# Reading the interface of a minibinder for alkaline shock protein 23

The starting design is a 90-residue minibinder modelled against alkaline shock protein 23 from Bacillota.

Target sequence: MADNREYVTHPEELGTINISEDVVAAIAAGAAVEVEGVSGLVYGTNTNVHEMLSKKNISKGIKIDIGEDSVAIDVFIMVRFGCPIAEIARSVQDAVSAAVENMTELKVSCVNVHVGGVSFDKAE

Starting design: PPNFDIKAFALSEFKTDDPNITLIPEVLKETPNFVILVLTLEVKDEDDDDPDNITTYPDEIEHNGPAYEIVPQIRRFLRLFRYLRWLLRR

Co-folded model of the target and the binder:
Amino acid sequence: MADNREYVTHPEELGTINISEDVVAAIAAGAAVEVEGVSGLVYGTNTNVHEMLSKKNISKGIKIDIGEDSVAIDVFIMVRFGCPIAEIARSVQDAVSAAVENMTELKVSCVNVHVGGVSFDKAE
Amino acid sequence: PPNFDIKAFALSEFKTDDPNITLIPEVLKETPNFVILVLTLEVKDEDDDDPDNITTYPDEIEHNGPAYEIVPQIRRFLRLFRYLRWLLRR
């Protein structure tokens, strides 16, 4: 029994699997940052995924709305300058829903992608 | 019936050399035909000395059956946690 954190319950034939909201959010964040053109989640960069998956960063870039046997996911991304935002948003929707469904077997009812800003490449 | 140690099994399956990533299994209840296991991935952020900078990912298995029957569910969660670990090490 976790602290006051919310869980997504996945019924099994002889029991249940309870997946914490933070696990679902971490999967969503990881999938989103793998999409070409995504430079990070809002309030962070994608240079250190560990920092983006920390408790204080997940709440800033991922919101999970738990239904009875499905989840709705809101993803707040930063996109790289010069990349086609609409195409990136669609790729994020596909990557996040696929990753969450494949890794957790939860149904994803929707993925809402919010572009919170544009980033520029670092000088190298 | 075999004496199956589900905590030892989970720990042996989830090997890591990263001191910032720890699997914590906790058996909340176990009888011959019922088991509740919590598997928690604990992540420490060594680059940020904030005392609240430890993130936990607890997941729970509740099963109406003997403990050895949850090996597939344990392996599923460990695969999920390996994916999280891979993300964190990038």

All structures and binding changes here are computed, not measured, and reflect how a structure prediction model rates each variant's interface.

The binder's third strand runs alongside the target, making backbone hydrogen bonds with target Thr16, Asn18 and Ser20. Its second helix covers a largely nonpolar surface that includes target Ile17, Ile19, Val23, Ile27 and Met103, with salt bridges to target Glu34 and Glu105.

Each step mutates the incumbent, the best design so far, and is compared with it. Residues belong to the binder unless marked as the target's.

## Step 1: Leu88→Glu

Leu88→Glu is predicted to impair binding severely. This second-helix leucine has no steady contact with the target, yet the glutamate variant cannot be placed reliably. The contacts do not explain the loss.

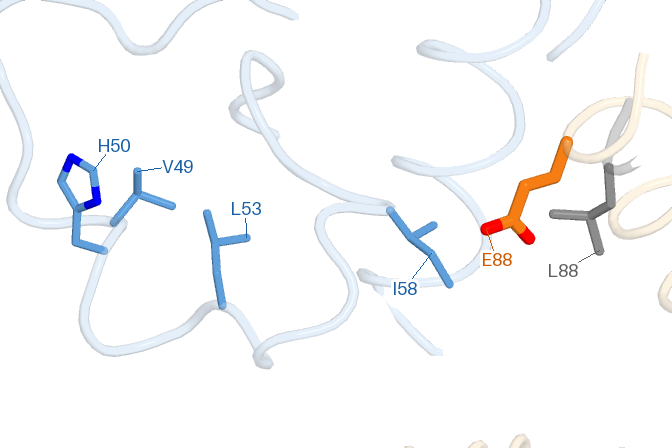
Leu88→Glu is shown with the old side chain gray, the new one orange, and target Val49, His50, Leu53 and Ile58 blue. Throughout, dashed lines are the polar contacts of just the one model drawn; a bond that most other predictions lack is treated as absent in the text.

## Step 2: Leu87→Phe

With Leu87→Phe, the design is predicted to bind far more weakly. Leu87 rests against Gly30 in a target helix, and the variant has no dependable binding mode. Glycine lets helices approach closely, so a rigid aromatic ring may fit poorly here.

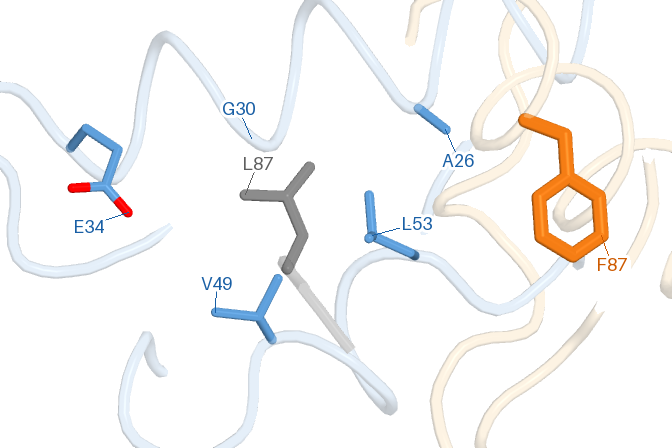
Leu87→Phe is overlaid on the incumbent's pose near target Ala26, Gly30 and Glu34.

## Step 3: Asp59→His + Leu84→Tyr

The predicted effect of this pair is strongly negative. On the strand, Asp59 touches target Ile19 and hydrogen-bonds to the backbone of target Ser20; on the helix, Leu84 meets target Ala26. Either new ring could crowd the interface, but the variant's placement is uncertain and neither mutation is isolated.

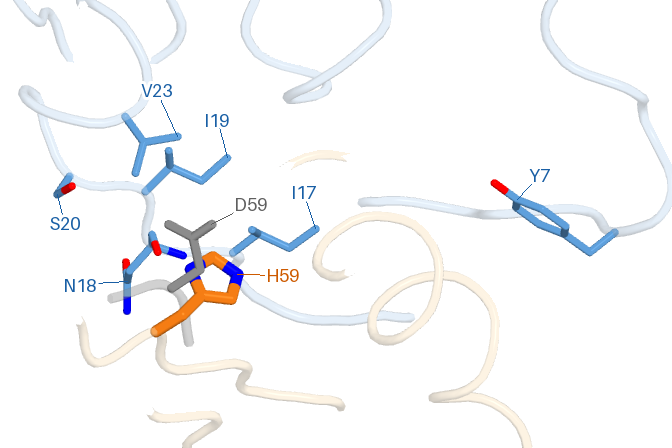
Asp59→His appears with target Ile19, Ser20 and Val23.

## Step 4: Arg79→Val + Leu87→Trp

These helix mutations are expected to reduce affinity sharply. Arg79 only grazes target Met103, whereas Leu87 sits on target Gly30. No convincing complex emerges. Excess bulk at 87 would agree with step 2, though Val79 may contribute.

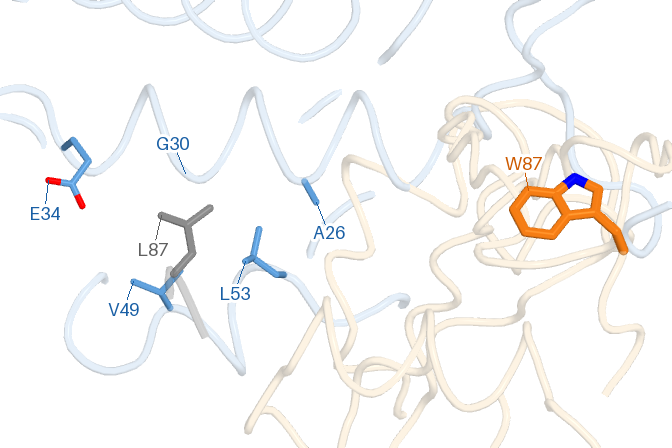
Leu87→Trp is superimposed on the incumbent's pose beside target Ala26 and Gly30.

## Step 5: Glu62→Asn

Glu62→Asn is predicted to impair binding greatly. Glu62 pairs with target Thr16 through the backbone, so no side-chain contact explains why the variant lacks a reliable pose. Asparagine is a poor strand former and may unsettle the pairing.

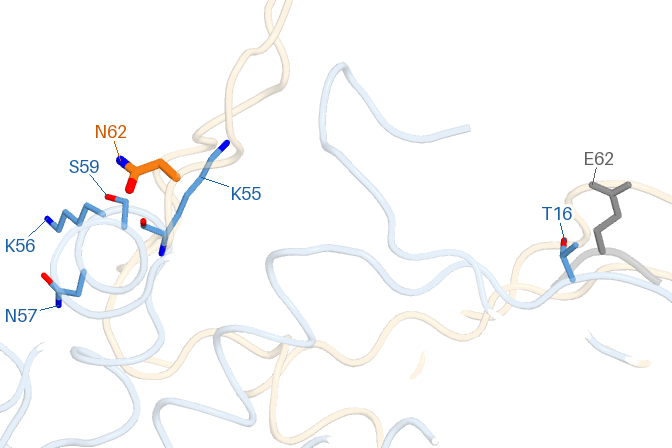
Glu62→Asn is laid onto the incumbent's pose near target Thr16.

## Step 6: Gln73→Glu + Leu84→Arg

This variant is predicted to bind much more weakly. Gln73 and Leu84 lie against target Ile17 and Ala26 respectively, and their replacements cannot be located with confidence. Both bring charge to nonpolar contacts, where shedding water is probably costly. The starting design remains the incumbent.

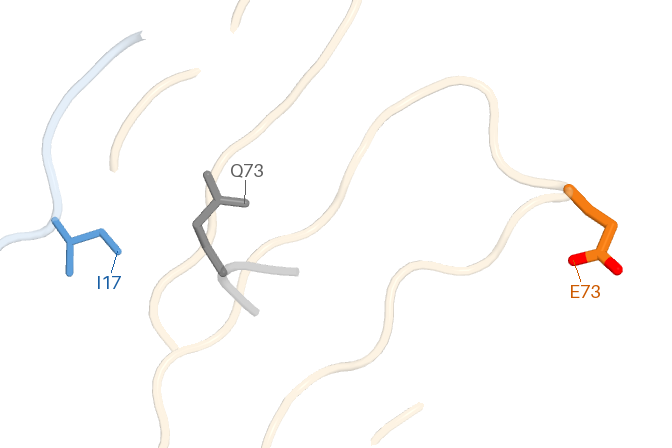
Gln73→Glu is overlaid on the incumbent's pose beside target Ile17.

## Step 7: Glu62→Val + Leu80→Ile

This variant is predicted to bind much more tightly and becomes the incumbent. Val62 keeps the backbone bond to target Thr16. Ile80 retains target Ile27 and Met103 while exchanging target Val23 for Thr104. Elsewhere, Ile61 gains contact with target Ile17, and Arg76 stops packing against target Glu105.

Valine's branched side chain favors strands and may steady the pairing, while isoleucine may fit the helical surface better. Their contributions cannot be separated.

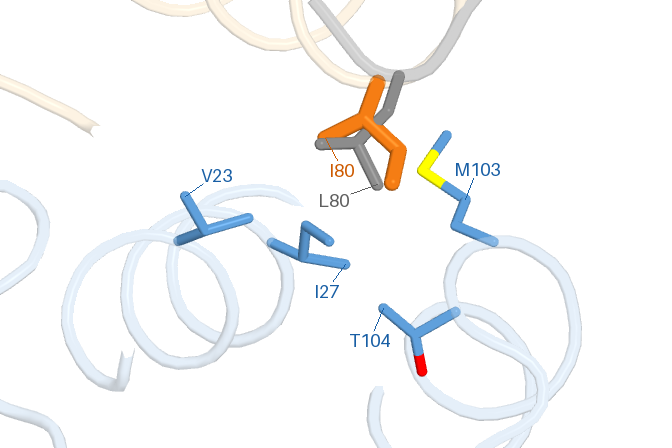
Leu80→Ile is shown among target Val23, Ile27, Met103 and Thr104.

## Step 8: Leu87→Gly + Arg89→Lys

Together, these mutations are expected to reduce affinity greatly. In the incumbent, Leu87 touches target Gly30 and Ile58, while Arg89 has no steady partner. The variant finds no trustworthy pose. Glycine removes the packing side chain and tends to loosen helices, making it the likelier, though unproven, cause.

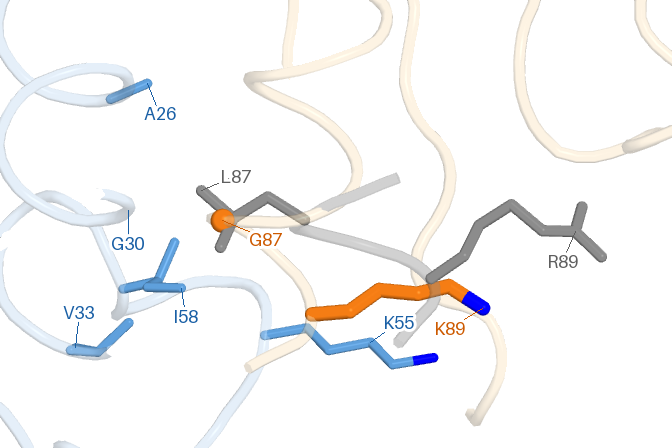
Leu87→Gly + Arg89→Lys is superimposed on the incumbent's pose near target Gly30, Val33 and Ile58.

## Step 9: Ile61→Val + Val62→Lys

For this strand pair, the predicted effect is strongly negative. Ile61 leans on target Ile17 and Val62 pairs with target Thr16, but the variant's contacts are uncertain. Shortening residue 61 may weaken packing, and lysine may support the strand less well than valine.

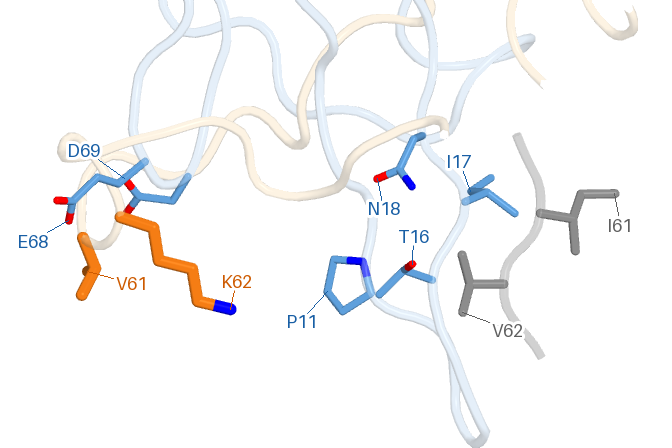
Ile61→Val + Val62→Lys is laid onto the incumbent's pose beside target Thr16, Ile17 and Asn18.

## Step 10: Tyr83→Trp

Tyr83→Trp is predicted to impair binding and is not kept. Tryptophan preserves this helix position's contacts with target Ile27 and Met103 and adds target Gly30. The contacts do not explain the decline: touching more of the target need not mean fitting it better.

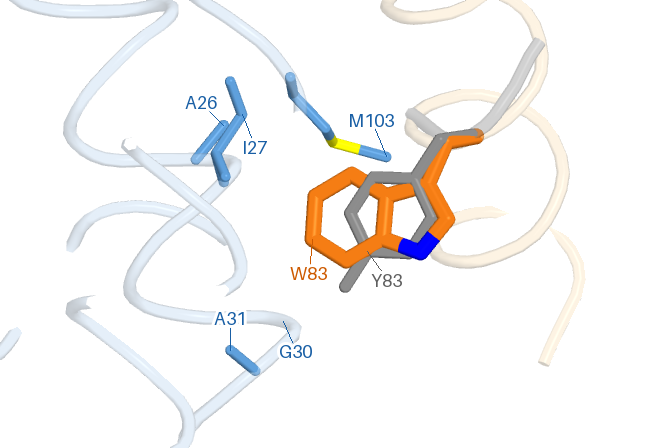
Tyr83→Trp appears with target Ile27, Gly30 and Met103.

## Step 11: Tyr83→Met + Arg89→Trp

With both changes, the design is predicted to bind far more weakly. Tyr83 covers target Ile27 and Met103, Arg89 makes no lasting contact, and the variant cannot be positioned reliably. Flexible methionine may replace the flat ring poorly, although Trp89 could also be responsible.

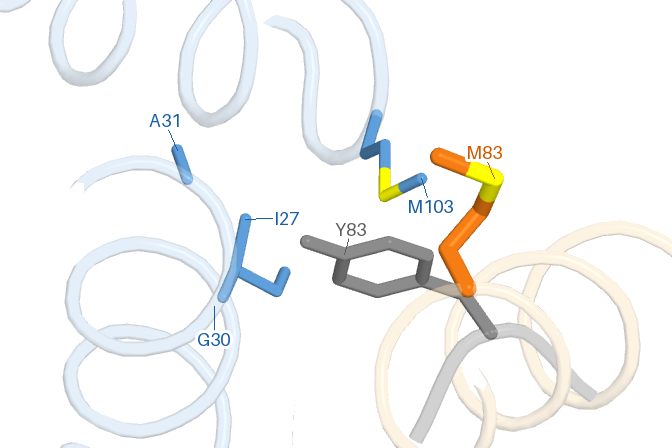
Tyr83→Met is overlaid on the incumbent's pose near target Ile27 and Met103.

## Step 12: Tyr57→Val

Tyr57→Val is expected to reduce affinity sharply. From the strand, Tyr57 reaches Asp22, Val23 and Ala26 on a target helix. Valine yields no convincing complex; although it suits strands, it is probably too short to span that gap.

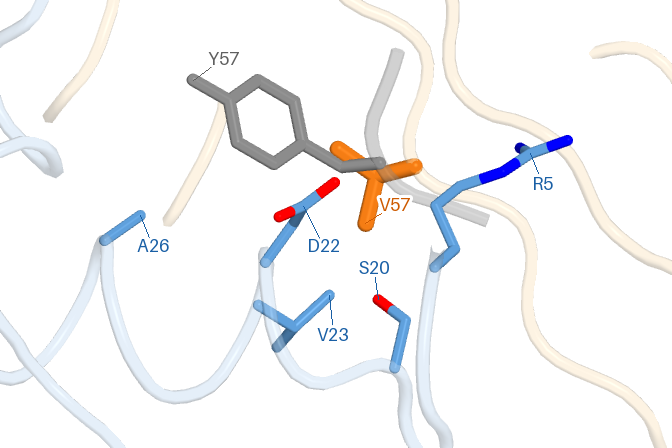
Tyr57→Val is shown beside target Asp22, Val23 and Ala26.

## Step 13: Pro58→Tyr + Leu87→Ser

This combination is predicted to impair binding severely. Pro58 nestles against target Arg5, Tyr7 and Ser20, and Leu87 against target Gly30 and Ile58. The variant's arrangement is unresolved. Tyrosine may overfill the proline's site, or small, polar serine may give up useful packing.

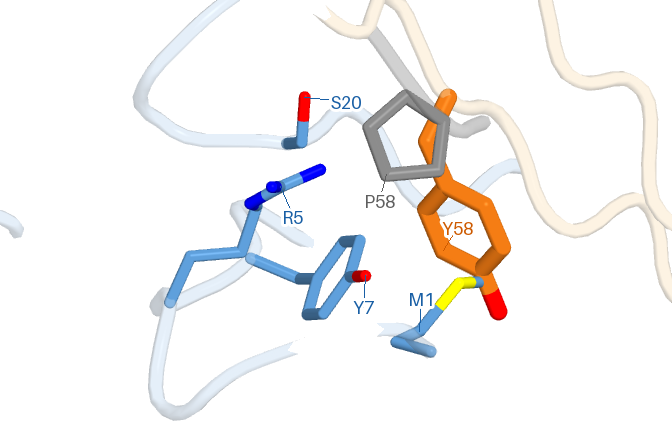
Pro58→Tyr is superimposed on the incumbent's pose near target Arg5, Tyr7 and Ser20.

## Step 14: Phe77→Gln

The predicted effect of Phe77→Gln is strongly negative. Phe77 extends from the helix onto target Ile17 and Ile19, and the variant has no dependable pose. A polar amide probably suits these hydrocarbon side chains poorly. The step 7 design remains the incumbent.

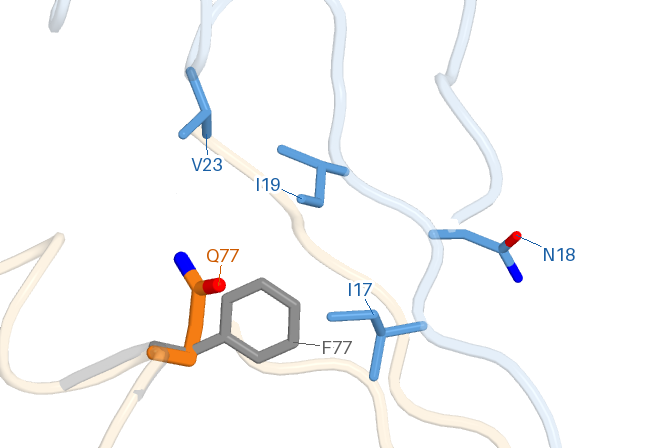
Phe77→Gln is laid onto the incumbent's pose beside target Ile17 and Ile19.

## Step 15: Asp59→Ile

Asp59→Ile is expected to enhance affinity and is carried forward. Isoleucine gives up the hydrogen bond to target Ser20, keeps target Ile19 and adds target Val23. Pro58 gains a backbone-to-backbone bond with target Ser20 and Asn64 settles against target Leu14, while Phe77 loses target Ile19.

The likely benefit is that a nonpolar, strand-favoring residue replaces a charge beside a hydrophobic patch.

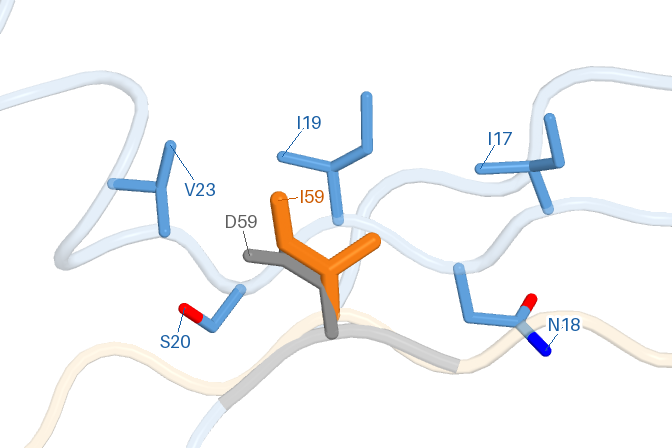
Asp59→Ile appears with target Ile19, Ser20 and Val23.

## Step 16: Phe77→Val + Leu88→Glu

This pair is predicted to improve binding, and both mutations join the incumbent. Val77 only brushes target Ile17, where Phe77 packed. Glu88 drops the contacts that Leu88 by now makes with target Lys55 and Ile58, and binder Asp18, Val43 and Asp45 lose contacts with target Lys55 or Lys56. In exchange, Arg79 hydrogen-bonds to the backbone of target Asn102 and meets target Met103, while Ile80 picks up target Thr104.

The helix may be settling differently. Leu88→Glu alone fares badly in step 1, so its effect may depend on the surrounding sequence; neither mutation can claim the gain.

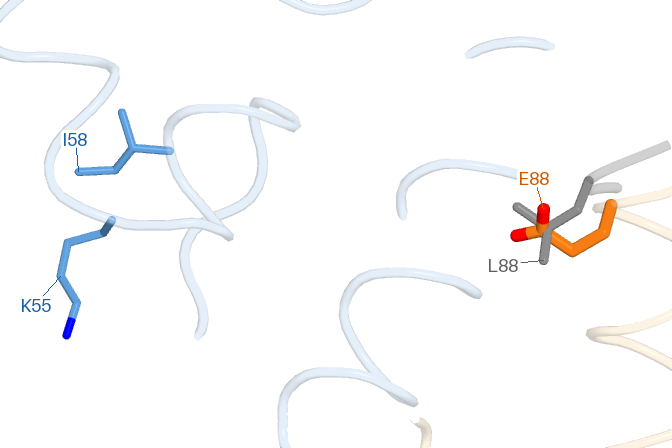
Leu88→Glu is shown with target Lys55 and Ile58.

## Step 17: Glu69→Trp + Ile80→Phe

These helix mutations are expected to reduce affinity and are set aside. Trp69 lies against target Leu14, which Glu69 only skims, and Phe80 adds target Ile19 and Ile27 to Met103 and Thr104. However, Asn64 loses its packing against target Leu14, Gln73 moves from target Ile17 to Glu12, and Arg76 trades a salt bridge with target Glu12 for a hydrogen bond to target His10. The larger rings may gain contact at their neighbors' expense.

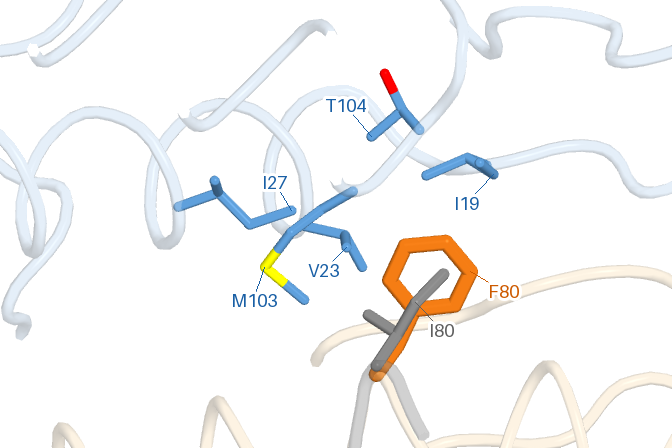
Ile80→Phe appears among target Ile19, Ile27, Met103 and Thr104.

## Step 18: Asn64→Glu

Asn64→Glu is predicted to leave binding about the same, so the incumbent stays. This loop residue keeps its backbone bond to target Leu14 while its packing shifts from that residue to target Gly15. The tolerance plausibly reflects a bond that either amino acid can make.

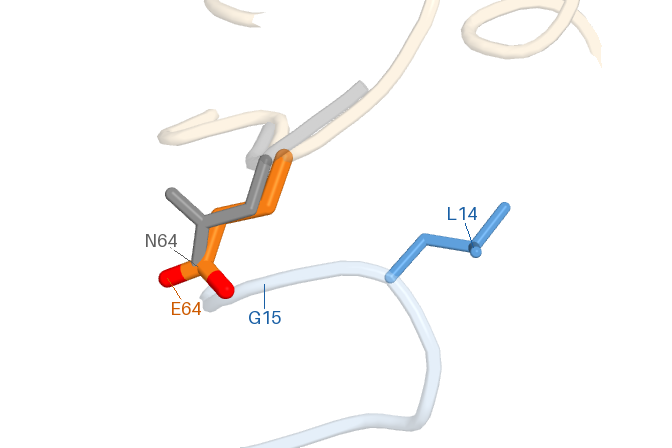
Asn64→Glu is shown beside target Leu14 and Gly15.

## What this target wants from a binder

The best design is the step 16 variant, carrying Asp59→Ile + Glu62→Val + Phe77→Val + Leu80→Ile + Leu88→Glu. It is predicted to bind far more tightly than the start, with a confidently modelled interface.

Final design: PPNFDIKAFALSEFKTDDPNITLIPEVLKETPNFVILVLTLEVKDEDDDDPDNITTYPIEIVHNGPAYEIVPQIRRVLRIFRYLRWLERR

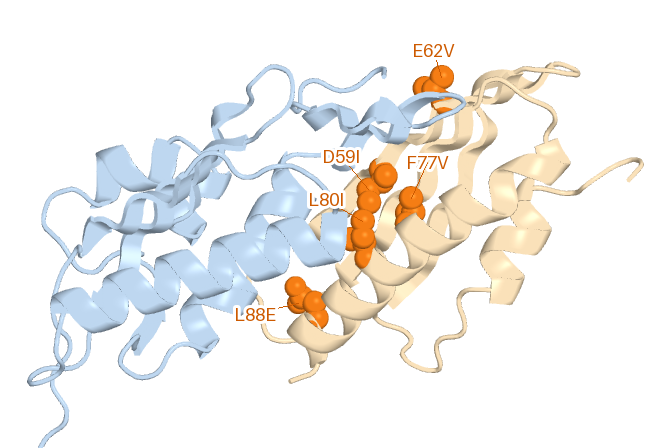
The whole final complex shows the target in pale blue and the binder in pale orange, with side chains that differ from the start as orange spheres.

The predictions favor a strand and adjoining loop that pair with the target's backbone from Leu14 to Ser20. Branched, nonpolar residues suit the strand: isoleucine at 59 and, on evidence from a paired change, valine at 62. Tyr57 appears to need its reach, and Pro58 and Ile61 are worth retaining, though neither is tested alone. Loop position 64 accepts asparagine or glutamate.

On the helix, the predictions favor moderately sized nonpolar side chains: Ile80 against target Met103 and Thr104, Leu84 against target Val23, and Leu87 over target Gly30. Tyrosine is preferred to tryptophan at 83, facing target Ile27 and Met103. Arginines supply the polar contacts, with Arg76 engaging target Glu12 and Glu105, Arg79 target Asn102, and Arg90 target Glu34.

The clearest predicted choices to avoid are valine at 57, asparagine at 62, glutamine at 77 and phenylalanine at 87. Paired changes also caution against aromatic bulk at 80, bulk or charge at 84, and very small or very large residues at 87.